# A nanobody against a RelE/StbE mRNA interferase

The target is an mRNA interferase of the RelE/StbE family from a species of Methanofollis.

Target sequence: MIWRIVITPGAERDFTRFQLHEKQRIKNRLYQLAEEPHPRRHLKKLKGHQDSPLYSLRVGRFRILLALEDDTLVIIVIEIGDRRNIYKSY

Starting nanobody: QVQLAESGGGLVQAGGSLRLSCAASGRTSGIYMMGWFRQAPGKERDFVAGIFTDDGDTYYADSVKGRFTITRDNYKNTLYLQMDSLKPEDTAVYYCKGLVVIIRRYSTYDVWGQGTLVTVSS

Modelled complex:
């Protein structure tokens, strides 16, 4: 069973701030997740959102916010955060 | 919609302590991460500390590690920053930030408080 990865415009913008090897590490982990028949076994459900399809995935220092759509077998990448994103002032 | 309100700022002597509070109100169930930032006069706004609401994992700027502690009270939807061993360099307006998920749009947005002034005198 193969899930399809969809990267949102917000997550695409997050990627522009990362180095090439960091992007590749994240993408490789996402591809591995998409090949799992039961990807939820590797994910943490967001607390307080029992009715929502929201999960998080940890890849090193990165934390990836995901939504899972079972009917279409789609993994939606909503946000990619790390300590350096938290560090940046604006 | 989420609203954030900071409190607890004031004047304190170097070496002293303060506790900042950030009360979150509105549709707070969408908050994924909260954090503290600060802006000294003439400087850019800098990250201080953050916490993820899903597992309580915390992160600190190097300049505050060991002196500041971020915590969150899930029942009161209130974020705290305990500031110990304060230095004049800690003088700034402190801002609370929330990262809120919009589930049906698969997107996020930031919400900021209005800030609370902390002045550390020598």
């Amino acid at each position: 069973m193969i899930w399809r990865i969809v990267i949102t415009p917000g997550a695409e913008r997050d990627f522009t701030r990362f180095q090439l090897h960091e992007k590749q590490r994240i993408k490789n982990r996402l591809y591995q997740l998409a090949e799992e028949p039961h990807p939820r076994r590797h994910l943490k459900k967001l607390k307080g959102h029992q009715d929502s399809p929201l999960y998080s995935l940890r890849v090193g220092r990165f934390r990836i916010l995901l939504a899972l759509e079972d009917d279409t077998l789609v993994i939606i990448v909503i946000e990619i955060g790390d300590r350096r994103n938290i560090y940046k002032s604006y | 919609q989420v609203q954030l309100a900071e409190s607890g700022g004031g004047l304190v002597q170097a070496g002293g302590s303060l506790r900042l509070s950030c009360a979150a109100s509105g549709r707070t169930s969408g908050i994924y991460m909260m954090g503290w930032f600060r802006q000294a006069p003439g400087k850019e706004r800098d990250f201080v500390a953050g916490i993820f609401t899903d597992d309580g994992d915390t992160y600190y700027a190097d300049s505050v590690k060991g002196r500041f502690t971020i915590t969150r009270d899930n029942y009161k939807n209130t974020l705290y920053l305990q500031m110990d061993s304060l230095k004049p360099e800690d003088t700034a307006v402190y801002y609370c930030k929330g990262l809120v998920v919009i589930i049906r749009r698969y997107s996020t947005y930031d919400v900021w408080g209005q800030g609370t002034l902390v002045t550390v005198s020598s």

The site on the target is a face of strands bearing the hydrophobic L54, L65, I76 and I78 alongside R58, R63, E69 and E79, bordered by loops rich in lysine and arginine.

Numbering is sequential along each chain and follows no antibody scheme. All structures and outcomes here come from calculations on the interface, with no experiment behind them. Each round mutates the running best and is compared with it.

## CDR1 and CDR3 on the strand face

Round 1 combines Y32F in CDR1 with V101L and I102G in CDR3, and the design underperforms badly in silico. In the starting complex, Y32 rests on target L46 and L65, V101 rests on target L54 and L65, and I102 has no regular partner. The mutant cannot be placed reliably, so we cannot tell which change is responsible.

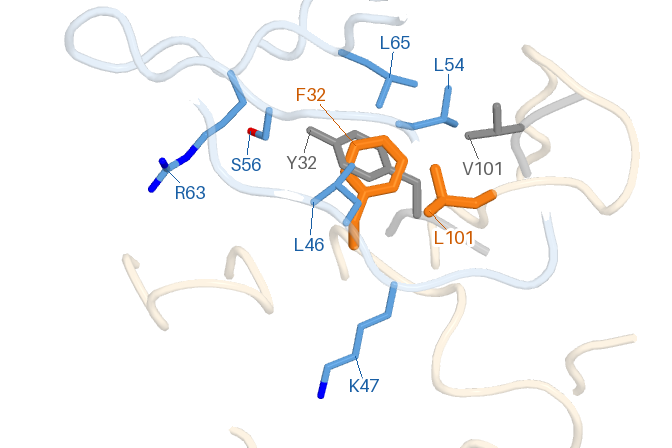
Y32F and V101L near target L46, L54 and L65, with old side chains in gray, new ones in orange and target residues in blue. The close-ups each come from a single predicted structure, whose polar contacts are dashed; the text goes by what most predictions agree on, which may be fewer bonds.

In round 2, V101I alone gives a far better predicted binder. Isoleucine meets the same target leucines, L54 and L65, and its extra carbon probably fills the space against them more completely. Elsewhere, binder D54 settles against target K47, while binder S29 and T108 lose hydrogen bonds to target H49 and E79. This design becomes the running best.

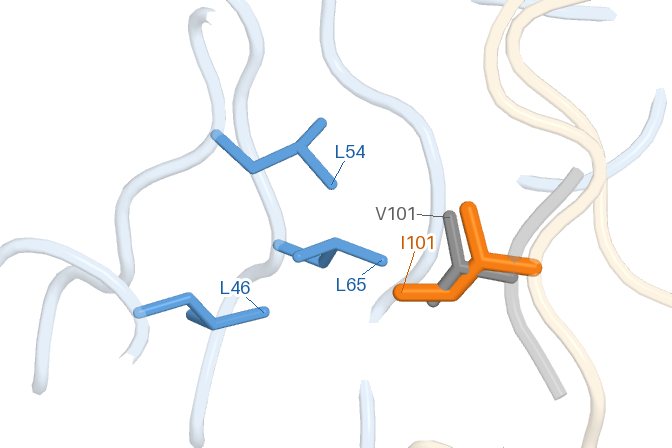
V101I with target L46, L54 and L65.

Round 3 makes M33K in CDR1, which is predicted to stabilize the complex. The methionine lay against target Y87, whereas the lysine forms a salt bridge with target E79, and framework F47 gains contact with target N85. Although much of the site is basic, a positive charge seems to suit this spot because an acid is within reach. K33 is carried forward.

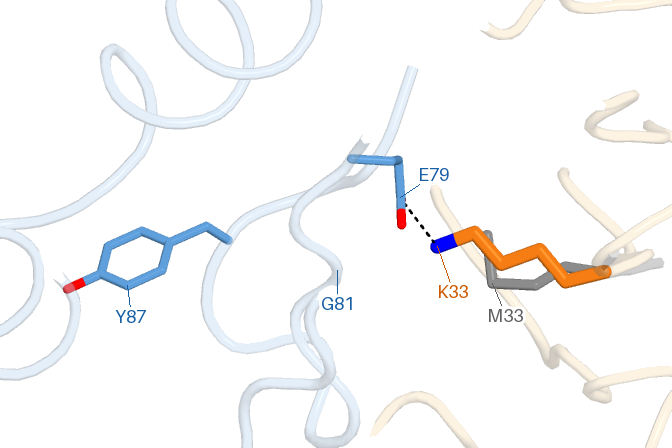
M33K with target E79, G81 and Y87.

With I101T in round 4, the modelled interface deteriorates. Threonine still touches target L54 but loses L65, and a new salt bridge from binder D54 to target K44 does not compensate. A smaller, polar side chain is presumably a poor match for these leucines, so I101 stays.

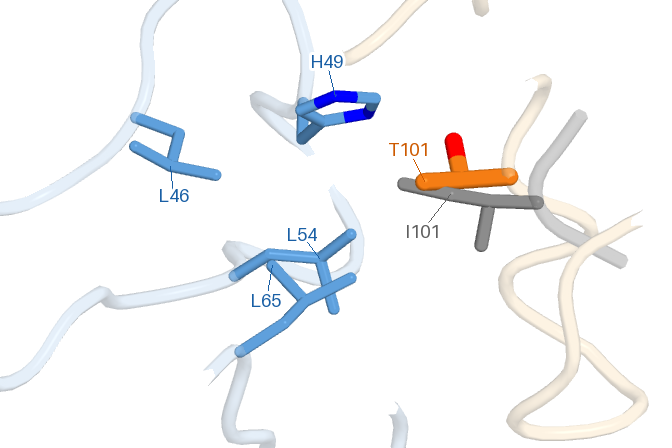
I101T with target L46, L54 and L65.

## Around the target loop from K44 to P53

Round 5 introduces D54Y in CDR2 and yields a poorer predicted binder. The aspartate lay against target K47 and paired with R63. In a different pose, the tyrosine contacts target L46, Q50, P53 and L54 and hydrogen-bonds with the backbone at G48 and S52. These apparently do not make up for the lost charge pair and the rearrangement, and D54 is retained.

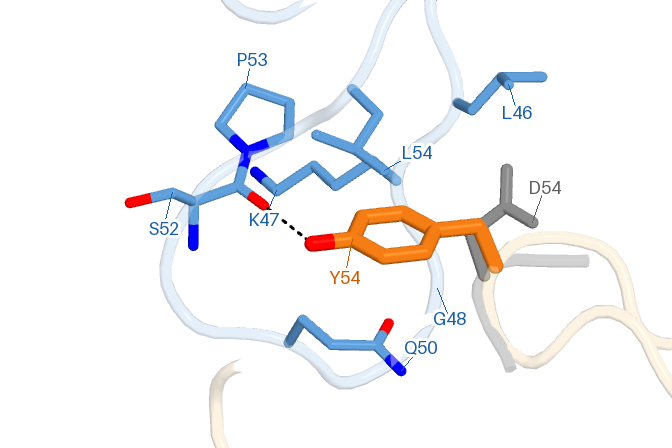
D54Y with target L46, K47, G48, Q50, S52, P53 and L54, the old binder laid onto the new pose.

I103L in CDR3, in round 6, leaves the modelled interface about as good as before. Leucine keeps the contacts with target S52 and L54 and adds P53. Meanwhile binder D57 gains a salt bridge to target R58, and framework D46 loses one to target K88. The position seems to accept either hydrophobic shape, and the running best keeps I103.

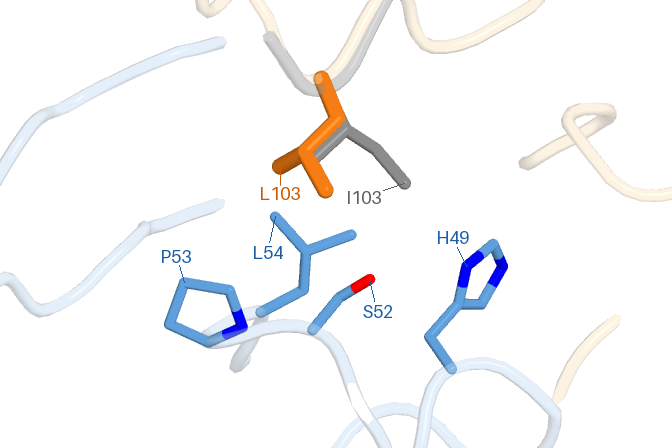
I103L with target H49, S52, P53 and L54.

Round 7 brings together Y32R in CDR1 with F52E and Y59S in CDR2, and is predicted to destabilize the complex severely. Arginine keeps target L46 but loses L65. Where F52 lay on target R63 and R83, glutamate only grazes R63 and Y90, and position 59 trades target R83 for I86 and Y90. The pose shifts, and binder D54 parts from R63. Removing three aromatic rings plausibly costs packing, though their separate roles are unresolved.

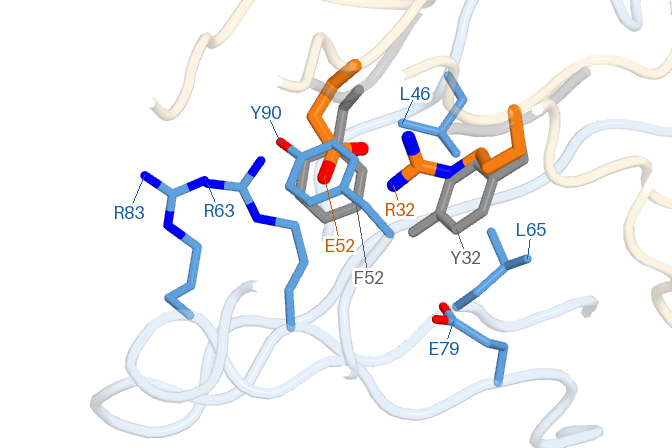
Y32R and F52E with target L46, R63, L65, R83 and Y90.

The conservative D54E of round 8 underperforms in silico. Glutamate touches target L46 and hydrogen-bonds to the K47 backbone, but the salt bridge to R63 is gone. Charge alone is evidently not enough: the shorter aspartate seems to put its carboxylate where the arginine can use it.

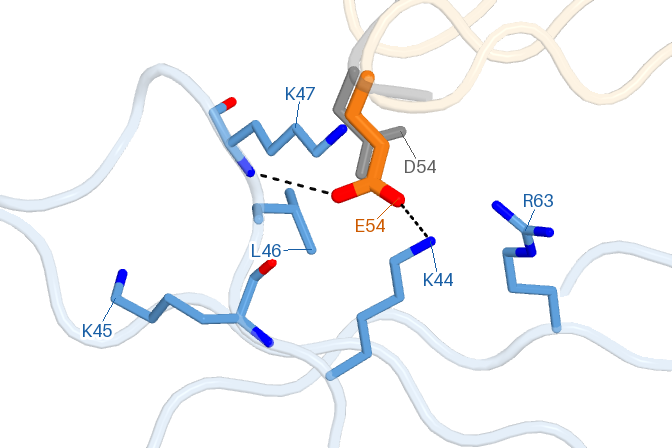
D54E with target K44, L46, K47 and R63.

In round 9, Y32V makes a much poorer predicted binder. The tyrosine spanned target L46 and L65, and with valine no dependable pose emerges. Since this is a lone mutation, it suggests that a small hydrophobic group cannot stand in for the large ring.

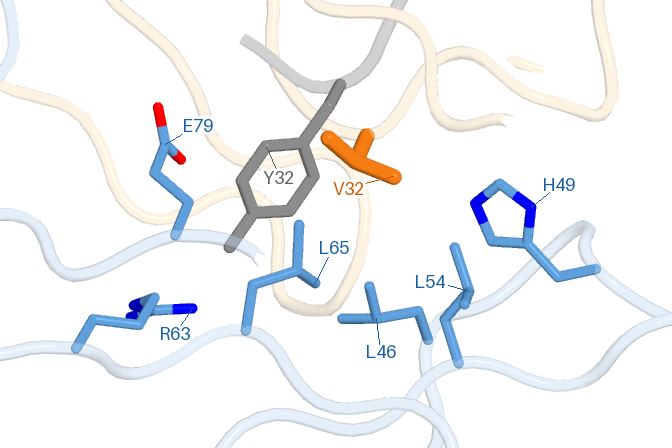
Y32V with target L46, R63 and L65.

Round 10 combines D54A and Y59W in CDR2 with S107P in CDR3, and the modelled interface deteriorates sharply. Beforehand, D54 paired with target R63, Y59 lay on target R83 and S107 brushed target I78. Afterwards the binder's placement is too uncertain to read contacts from. Losing the aspartate may contribute, but so may the bulkier ring or the proline's backbone constraint.

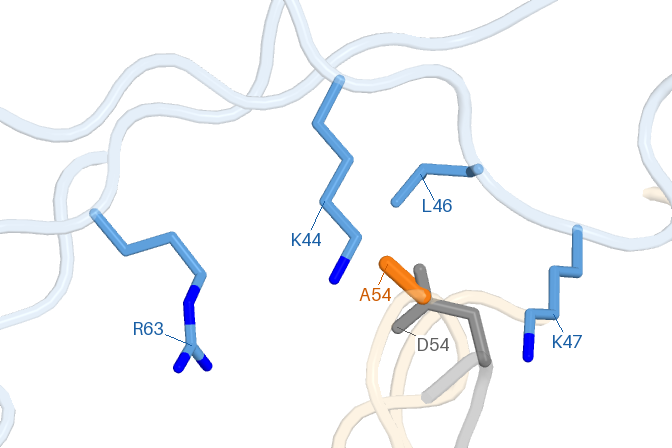
D54A with target K44, L46, K47 and R63.

Round 11 tries S29Y in CDR1 with I101V and D110G in CDR3, and this design underperforms by a wide margin in silico. Position 29 goes from a glancing contact with target H49 to a backbone hydrogen bond, valine still meets target L54 and L65, and position 110 has no steady partner either way. Framework D46 loses target K88. These contacts explain little, though undoing the round 2 mutation is a likely contributor. I101 remains in the running best.

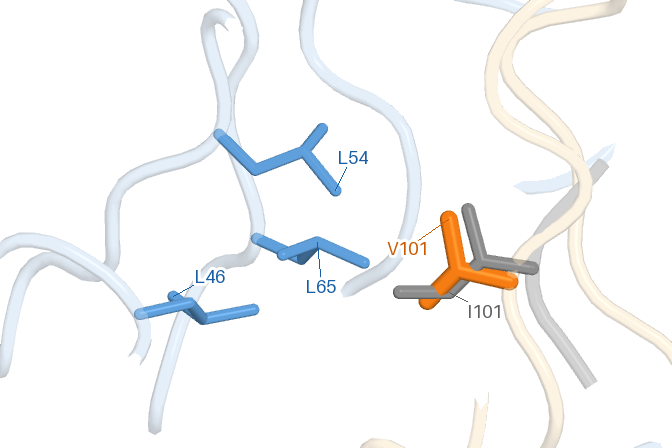
I101V with target L46, L54 and L65.

## CDR2 at the arginines, and the neighbouring loops

In round 12, three CDR2 mutations, F52Y, T53V and D57E, together outperform the running best in silico. Tyrosine keeps the ring against target R63 and R83, and position 53 makes no lasting contact before or after. D57 paired only with target R83, whereas E57 lies along R83 and forms salt bridges with R58, R63 and R83. The longer reach of glutamate is an attractive explanation, but no variant isolates it. All three are carried forward.

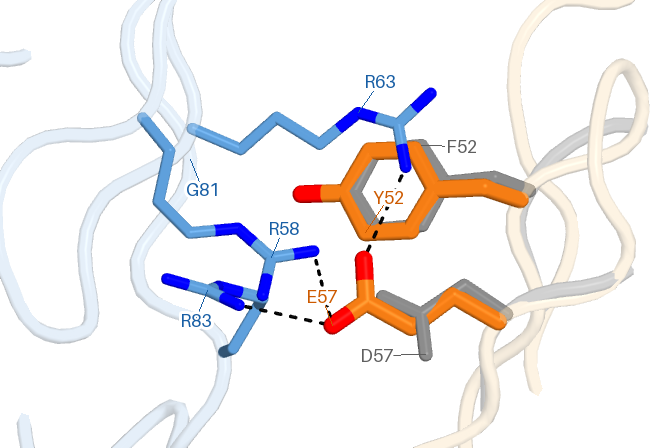
D57E and F52Y with target R58, R63 and R83.

K33I in CDR1, Y52M in CDR2 and I102N in CDR3 make up round 13, which is predicted to destabilize the complex greatly. Position 33 exchanges its salt bridge to target E79 for contact with Y90, methionine keeps target R63 but loses R83, and position 102 still has no regular partner. The pose shifts, separating binder D54 from target R63 and binder L99 from target E79. The lost charge pairs and the lost ring could all matter.

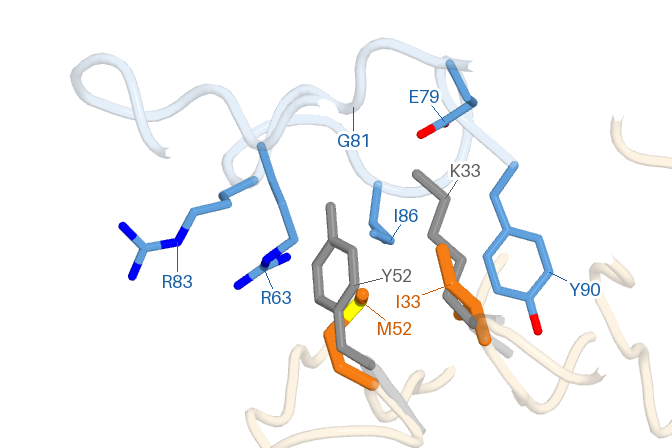
Y52M and K33I with target R63, E79, R83 and Y90.

Round 14 makes S107G in CDR3, and the result is a poorer predicted binder. Serine and glycine both just skim target I78, so contacts do not account for the difference. Glycine might loosen the loop that presents binder Y106 to the target; S107 is kept.

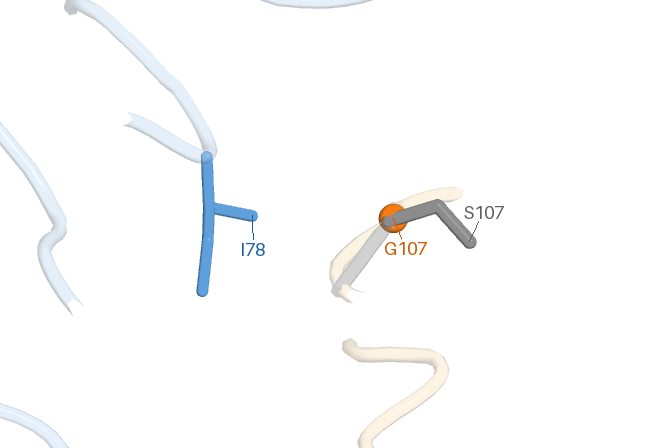
S107G with target I78.

With Y52Q alone in round 15, the modelled interface deteriorates markedly. Glutamine hydrogen-bonds to target R63 but gives up the ring's packing on R63 and R83. As the pose shifts, binder Y32 loses target L46 and binder E57 loses target R58. A flat aromatic face against the arginines appears to hold the binder in register, which also fits the shifts in the designs carrying glutamate or methionine here.

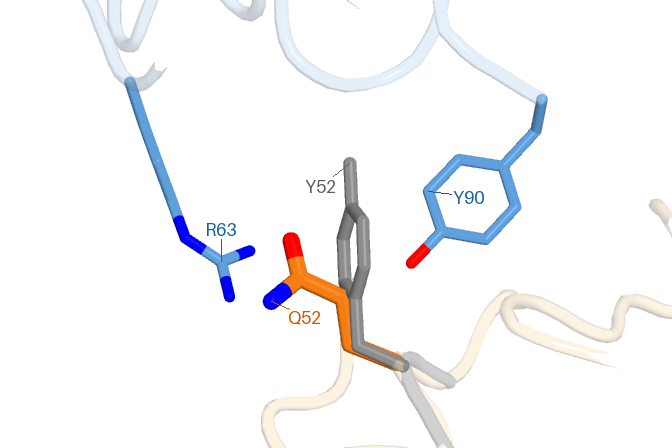
Y52Q with target R63 and Y90, the old binder laid onto the new pose.

## CDR1 and CDR2 beside target L46

Y32T, in round 16, underperforms heavily in silico. Threonine makes no steady contact where tyrosine covered target L46 and L65, and binder D54 comes away from target K47. As with valine, the side chain is probably too short to bridge the leucines.

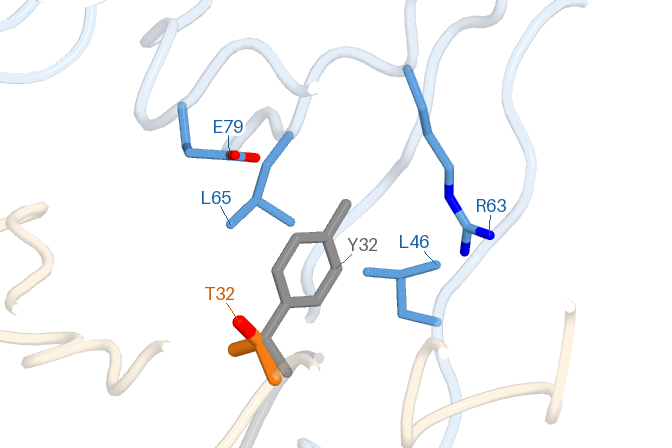
Y32T with target L46, R63 and L65.

Round 17 returns to D54Y, now alongside Y52, V53 and E57, and gives a far poorer predicted binder. The contact with target K47 and the salt bridge to R63 disappear, and in a different pose the tyrosine lies on target L46, L54 and L65. The ring finds hydrophobic partners on both backgrounds, but each time the original binding arrangement is lost.

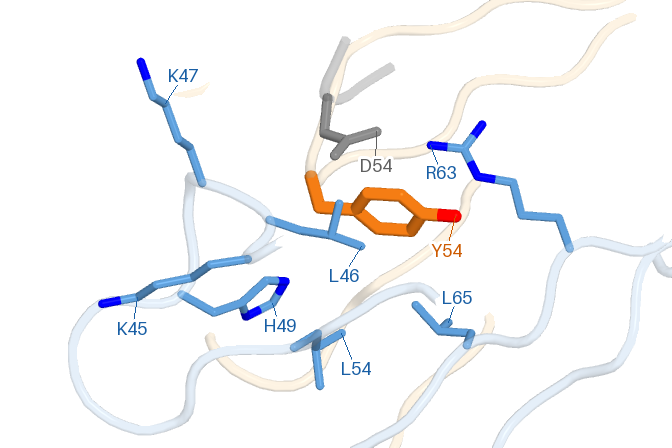
D54Y with target L46, K47, L54, R63 and L65.

## The complex as a whole

The best design overall is that of round 12, carrying M33K, F52Y, T53V, D57E and V101I. It is a far better predicted binder than the starting nanobody, and its interface is modelled with confidence.

Final nanobody: QVQLAESGGGLVQAGGSLRLSCAASGRTSGIYKMGWFRQAPGKERDFVAGIYVDDGETYYADSVKGRFTITRDNYKNTLYLQMDSLKPEDTAVYYCKGLVIIIRRYSTYDVWGQGTLVTVSS

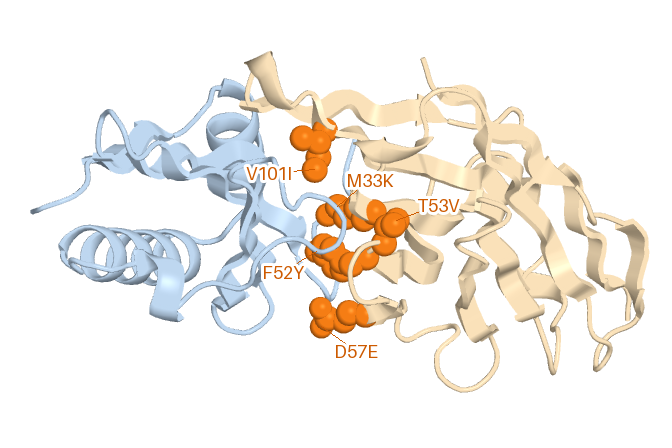
The whole final complex, with the target in pale blue, the binder in pale orange and side chains that differ from the start as orange spheres.

## What this target wants from a binder

The predictions favor close hydrophobic cover of the target's leucines: tyrosine at binder position 32 over L46 and L65, isoleucine at 101 over L54 and L65, and isoleucine or leucine at 103 beside S52 and L54. Binder Y106 extends this surface across target A67, I76 and I78 and hydrogen-bonds to E69, although it is never varied.

Around that core, they favor well-placed charges. Binder K33 pairs with target E79, and the acidic CDR2 meets the basic patch: D54 with R63, the untested D55 with K44 and R63, and E57 with R58, R63 and R83. An aromatic ring at binder position 52 lies against target R63 and R83, with binder Y59 also on R83.

The changes to avoid, on these models, are a small side chain at binder position 32, a smaller or polar one at 101, loss of the ring at 52, glycine at 107, and replacement of the aspartate at 54, even by glutamate.